An isoleucine on the face of a helix lies at the middle of this binding site, with a leucine and a valine close by and polar residues around them. The target is the anaerobic ribonucleoside-triphosphate reductase-activating protein of Desulfovibrio piger, possibly a single domain of it, and the binder is a 76-residue miniprotein. Every structure and binding effect described here is predicted by computation, and none is measured.

Target sequence: MSGLRIAGIVYDSIVDGPGLRTTVFLQGCGRNCKGCHNPQTHDYSGGELMSLEETFSKITATVCKNVTFSGGEPFDQADELINLAILLTVHDYHIMAYTGYTFEEIVNDSKKLALLQYIDILVDGPFIEEQKTTSACYKGSSNQRVIDVSESLAQGAVVLSPCDS

Starting binder: MEELYKKLFEMIQKEEYTPESFKELISKYLGEDDADYIVSKFFSINPKLLKTIEDIEKFFDKVLPKFRKVKKYLKQ

Here is the predicted structure of the unmutated complex.
């Protein structure tokens, strides 16, 4: 059965980007970042295999039009996640994603680049405990960047979102 | 392209469509690579989740330029 491996869905989050957001935690991540905030999402066989239709239905069950993809590593499921991103885009959702990849790594992978084009804000880079910060919005370590995706793709270089501090 | 969106919507409402019949219709408006991709994505997202003609229009307006951009990247 095709679908997304989902660790969980959290409604009305105030910590996963601007405004209230529905946060979708994808299951599976191959990085074992020291101090990772979501270690329970690392096992690729964990979570639940959820159909596109069910995932979309759960997201659209509330009036919130802001979605954040987080969890393990959303871009490891890019082939399936792009279909959800398309549906959300057609329905005028704002989409943010967290990734342990860098923007530069993503744009050099055709499947990840295809997904990236539907993301409005990307927080890129692995969590690095030695660079932990408590003063920066929406990122856990100072190596991470809060990226305006559409502007970055247009310019061919990373352009930070106003949300990056 | 408005006529295409209306025809696709009618096919979806009647539940009388296949990838081949979508491809046949869409190919009248788009080149082969674009038509193949669009048909593939239509069926990957389940066409019945596009509930209005406007949803179909937004699908084409959002998806096609992004595919063309990735396709341009792959030609380098």

The binder presents its third and fourth helices, and the loop between them, to target Ile86 and its surroundings. Each variant swaps one or two binder residues in the running best, which at first is the starting design.

## Ile45Phe/Lys58Phe

Binder Ile45, in the third helix, rests on target Asn83, Ile86 and Leu87, while Lys58, in the fourth, lies against target Val90 and forms a salt bridge with Asp92. With phenylalanine at both positions, the variant scores far below the start. The model cannot place it reliably. Crowding by a ring or loss of the charge could be responsible, and the two swaps cannot be separated.

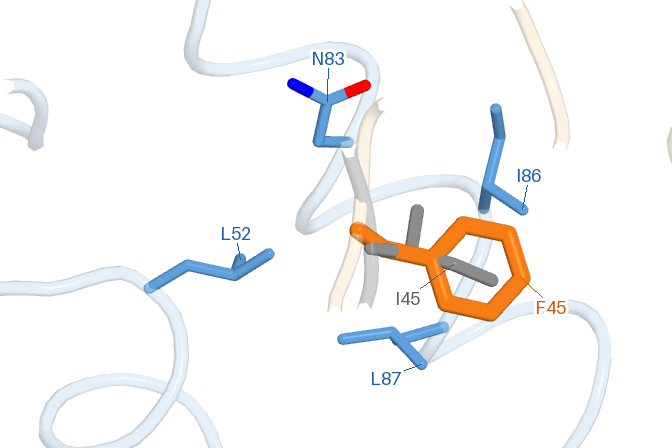
Ile45Phe, laid onto the earlier pose, with the old side chain gray, the new one orange, and target Leu52, Asn83, Ile86 and Leu87 blue. Here and below, any dashes link polar atoms that lie close in one sampled model; the discussion ignores those that don't recur across predictions.

## Val63Phe

Val63, in the binder's fourth helix, touches target Ile86. Phenylalanine here makes the design far less likely to bind, by the model. No dependable binding geometry emerges, which suggests that the ring is too bulky for the space beside Ile86.

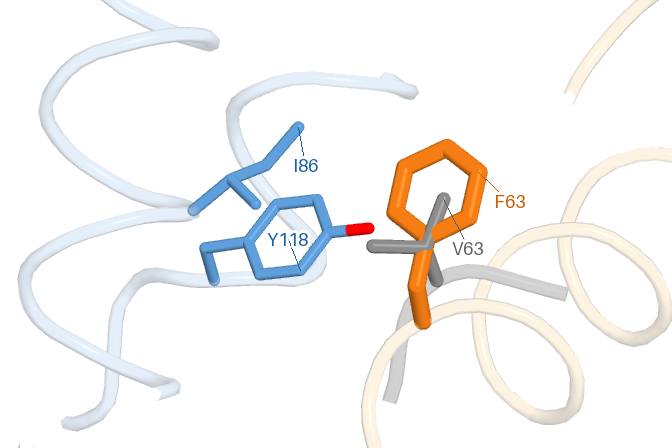
Val63Phe beside target Ile86 and Tyr118.

## Leu49Met

From the binder's loop, Leu49 contacts target Leu87. The methionine variant scores above the start and becomes the running best. Met49 keeps Leu87 and adds target Glu53 and Phe56, probably because its longer, flexible chain can reach a second helix while staying nonpolar.

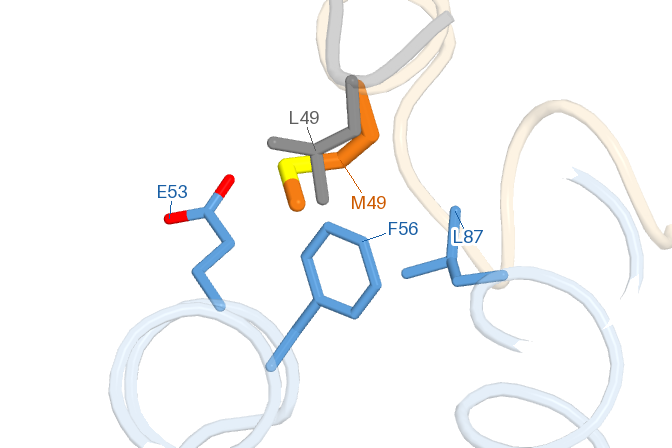
Leu49Met with target Glu53, Phe56 and Leu87.

## Lys58Ser

Serine replaces the binder lysine that meets target Val90 and Asp92. The variant scores about level with the running best and is not kept. Ser58 still touches Val90 and hydrogen-bonds to its backbone, while binder Lys62 takes up a salt bridge with Asp92, which may compensate. Binder Lys41 also loses its hydrogen bond to target Asn83.

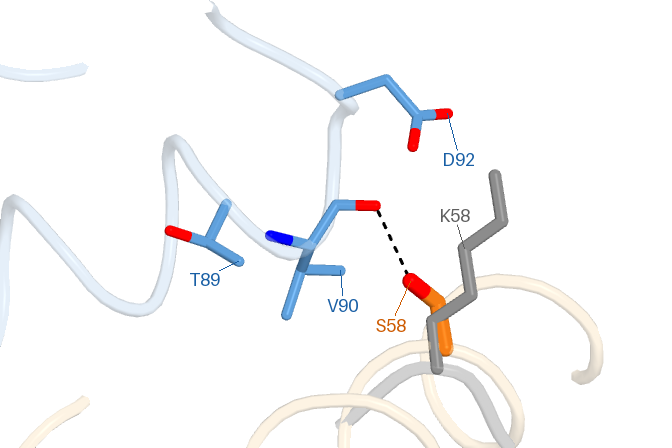
Lys58Ser near target Thr89, Val90 and Asp92.

## Lys41Ile

Lys41, in the binder's third helix, lies on target Ile86 and hydrogen-bonds to Asn83. By the model, the isoleucine variant is less likely to bind than the running best. Ile41 retains Ile86 but cannot make the hydrogen bond. Since the previous variant lost that bond at no evident cost, lysine's charge or flexibility may matter more.

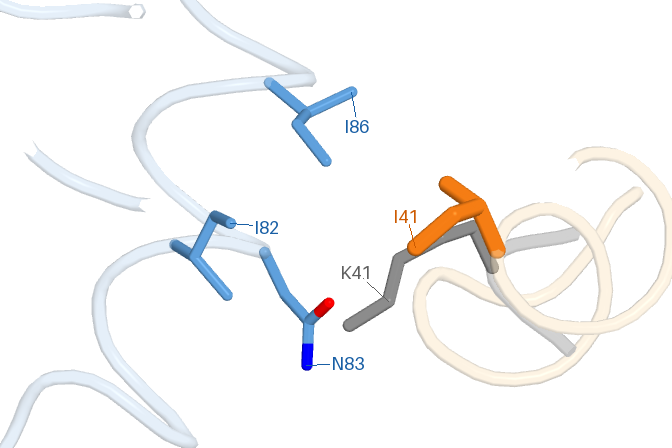
Lys41Ile with target Ile82, Asn83 and Ile86.

## Lys41Met/Met49Ala

Binder Lys41, on target Asn83 and Ile86, now becomes methionine, and alanine replaces the Met49 that spans target Glu53, Phe56 and Leu87. The pair scores below the running best. Met41 touches only Ile86, Ala49 only Leu87, and the binder shifts on the target. Both the missing lysine and the shorter reach of the loop plausibly contribute.

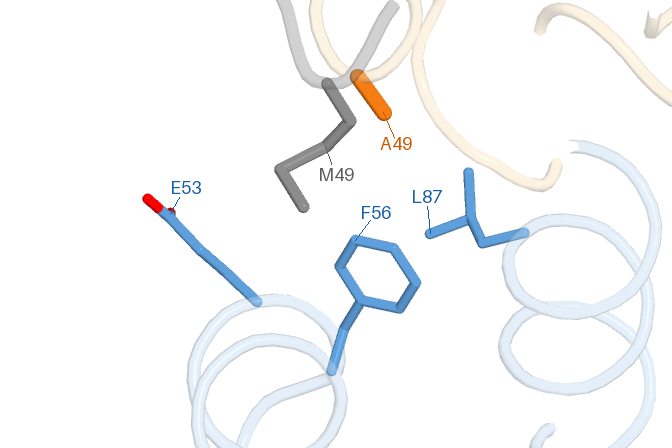
Met49Ala facing target Glu53, Phe56 and Leu87.

## Ile45Glu/Lys66Ser

In the running best, binder Ile45 sits against target Leu52, Asn83 and Leu87, and Lys66, in the fourth helix, against target Gln117 and Tyr118. Swapping in glutamate and serine leaves the design much less likely to bind, by the model. Glu45 abandons its patch for a hydrogen bond to target Ser2, whereas Ser66 keeps both neighbours and hydrogen-bonds to Tyr118. A charge on a largely nonpolar surface is the likelier cause, though neither swap is isolated.

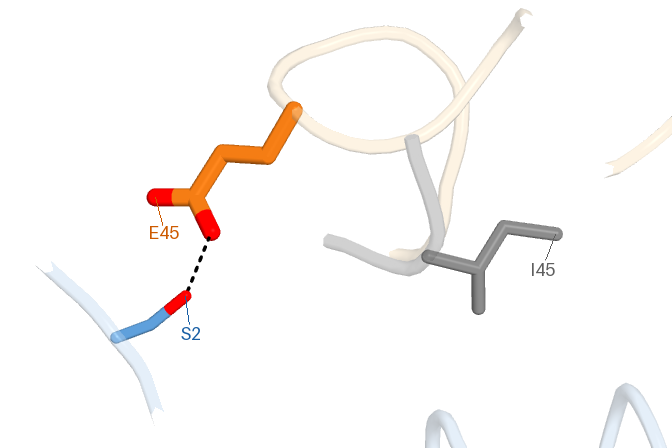
Ile45Glu and target Ser2, with the old binder laid onto the new pose.

## Lys62Asn

Binder Lys62 leans from the fourth helix onto target Thr89. Asparagine leaves the score essentially unchanged, and the running best stands. Asn62 makes the same contact, so a shorter, neutral polar residue appears adequate here.

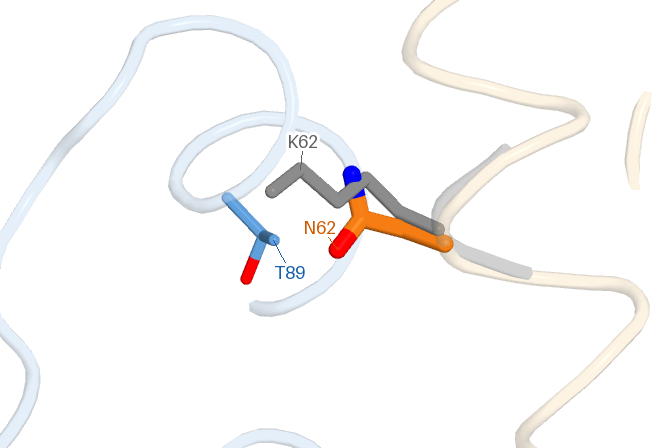
Lys62Asn against target Thr89.

## Lys66Met

Methionine, similar in shape but uncharged, replaces binder Lys66 on target Gln117 and Tyr118. This variant scores below the running best. Met66 touches the same two residues, so the contacts do not explain the drop.

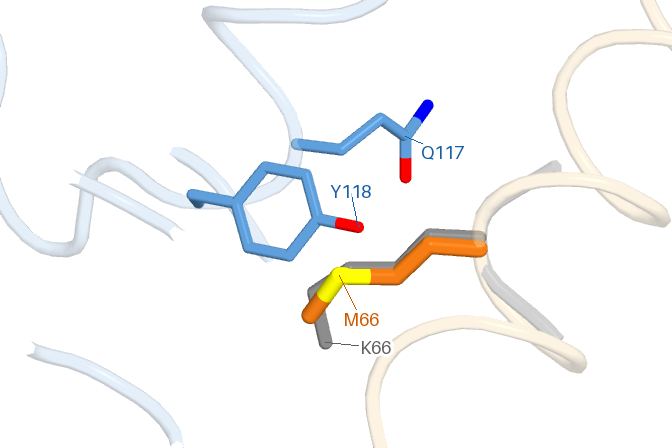
Lys66Met beside target Gln117 and Tyr118.

## Phe59Met/Tyr73Ala

Two rings leave the binder's fourth helix: Phe59, on target Ile86, and Tyr73, on target Val107 and Leu113. The score falls far below that of the running best. Met59 holds Ile86 and reaches Val90, but Ala73 makes no lasting contact, and binder Leu74 parts from target Ser110. The end of the helix may have lost its anchor, although a cost from Phe59Met cannot be excluded.

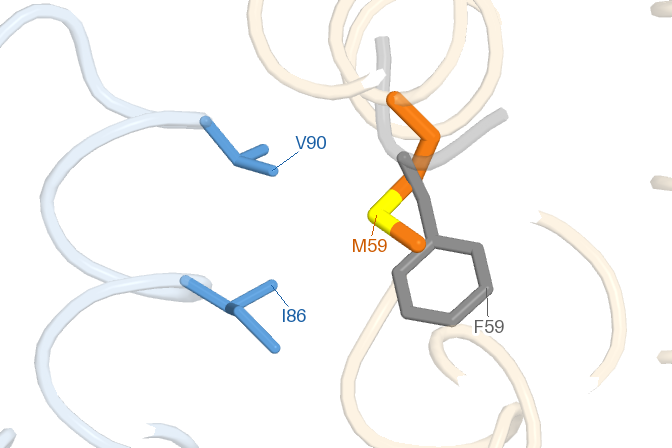
Phe59Met with target Ile86 and Val90.

## Val63Ile/Lys69Leu

Binder Val63 rests on target Ile86, and Lys69, further along the same helix, only grazes target Gln117. With isoleucine and leucine, the design is more likely to bind, by the model, and becomes the running best with Met49 retained.

Ile63 contacts target Ile86, Thr89, Val90 and Tyr118, so one extra carbon seems to fit where a ring did not. Leu69 finds a new, mostly nonpolar surface at target Ser150, Leu153 and Ala154. Elsewhere, binder Tyr37 gains hydrogen bonds to target Gln117 and Tyr118, and Ser44 to Asn83, while the Lys41 hydrogen bond and the contact of Met49 with target Phe56 lapse. Either swap, or both, could account for the gain.

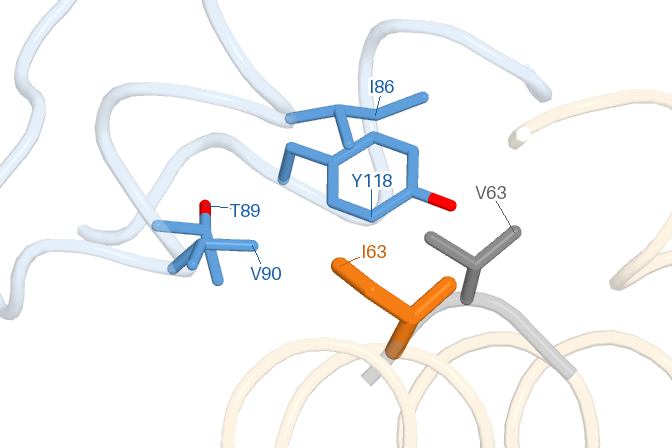
Val63Ile among target Ile86, Thr89, Val90 and Tyr118.

## Ile45Arg

Arginine alone replaces binder Ile45 on target Asn83, Ile86 and Leu87. The variant scores far below the running best. Arg45 leaves that patch to hydrogen-bond with the backbone of target Asp79, and binder Ser44 loses its bonds to Asn83. Taken with the phenylalanine and glutamate variants, this suggests that the position needs a compact nonpolar side chain.

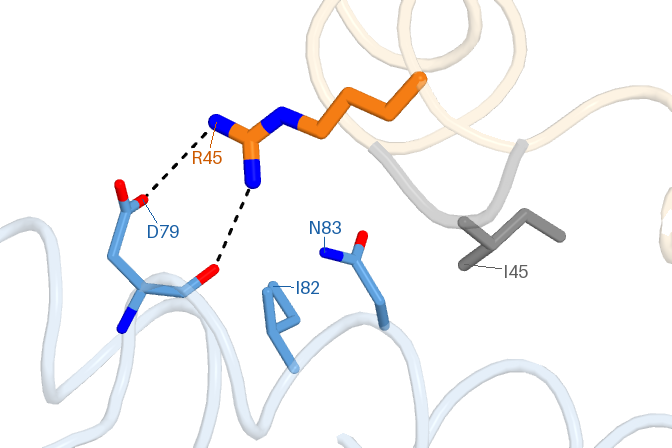
Ile45Arg near target Asp79, Ile82 and Asn83, with the old binder laid onto the new pose.

## Tyr37Gln/Tyr73Trp

Tyr37, in the binder's third helix, hydrogen-bonds to target Gln117 and Tyr118, and binder Tyr73 now lies on target Val107, Leu153 and Gly156. By the model, glutamine and tryptophan together make binding far less likely. Gln37 has no stable partner, while Trp73 keeps the tyrosine's contacts and adds target Phe103. The lost hydrogen bonds are the more visible explanation, but the larger ring may also fit poorly.

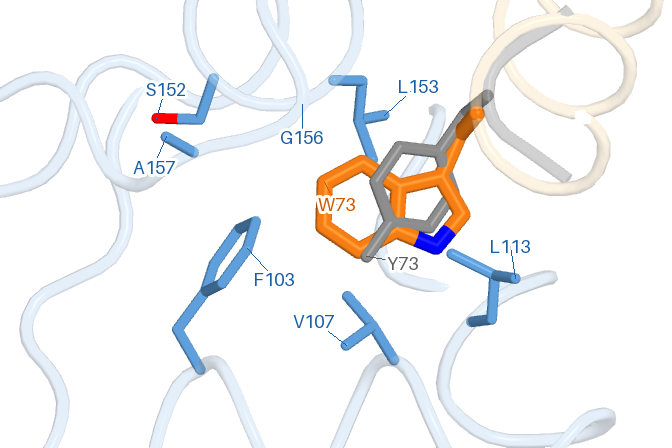
Tyr73Trp with target Phe103, Val107, Leu153 and Gly156 among its surroundings.

## Leu50Met

Leu50, in the binder's loop, just brushes target Leu87 and Val90. The methionine variant scores much like the running best and is not carried forward. Met50 only skims Leu87, so the position is probably too peripheral for this mild swap to matter.

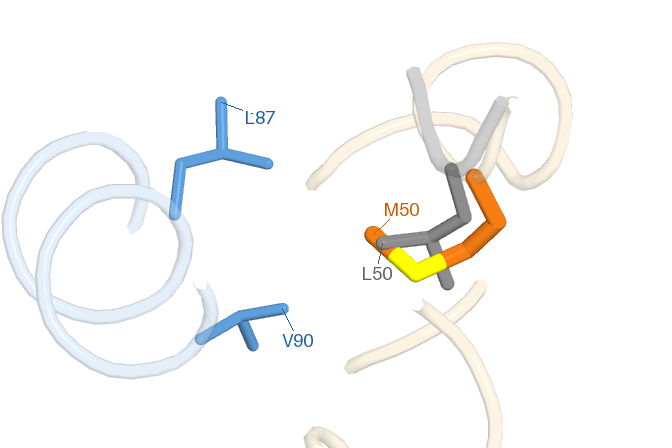
Leu50Met near target Leu87 and Val90.

## Lys41Tyr/Lys62Glu

Binder Lys41 touches target Ile86, and Lys62 now contacts target Thr89 and Val90 and pairs with Asp92. With tyrosine and glutamate in their places, the design scores far below the running best. Its position on the target is too uncertain to read contacts from. Glu62 may repel Asp92, and Tyr41 may crowd Ile86.

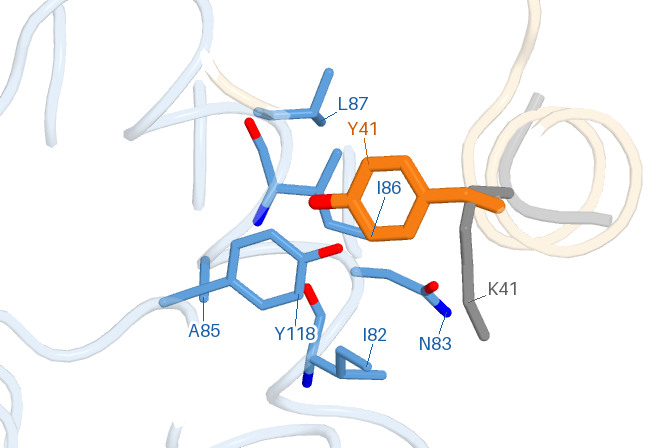
Lys41Tyr, laid onto the earlier pose, near target Asn83, Ile86 and Leu87.

## What the target asks of a binder

The best design overall carries Leu49Met/Val63Ile/Lys69Leu. It scores far above the start, and its interface is predicted with confidence.

Final binder: MEELYKKLFEMIQKEEYTPESFKELISKYLGEDDADYIVSKFFSINPKMLKTIEDIEKFFDKILPKFRLVKKYLKQ

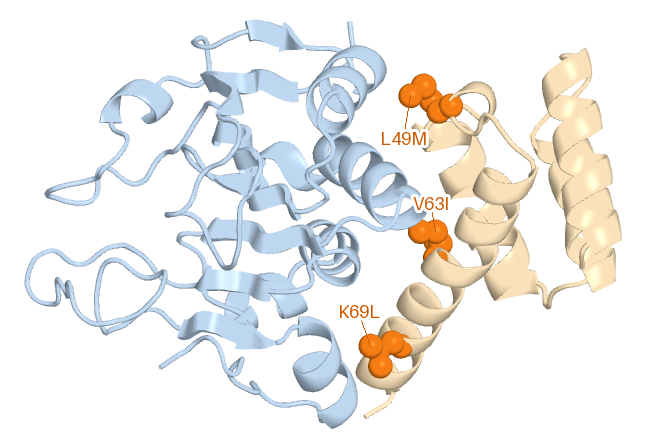
The final complex, with the target pale blue, the binder pale orange, and side chains that differ from the start as orange spheres.

The predictions favor close nonpolar packing over target Ile86, Leu87 and Val90, supplied by binder Ile45, Phe59 and Ile63, with Met49 extending toward target Glu53. They also favor Leu69 against target Leu153, though its benefit is seen only together with Ile63. Binder Tyr73 on target Val107, and Tyr37 bonding to target Gln117 and Tyr118, look worth keeping, on the evidence of paired swaps.

Around this core, the model prefers lysine at binder positions 41 and 66 to the nonpolar alternatives tried. It tolerates serine at 58, asparagine at 62 and methionine at 50. The predictions argue most clearly against a charge at binder position 45 and a ring at 63, and more tentatively against rings at 41, 45 or 58 and an acid facing target Asp92.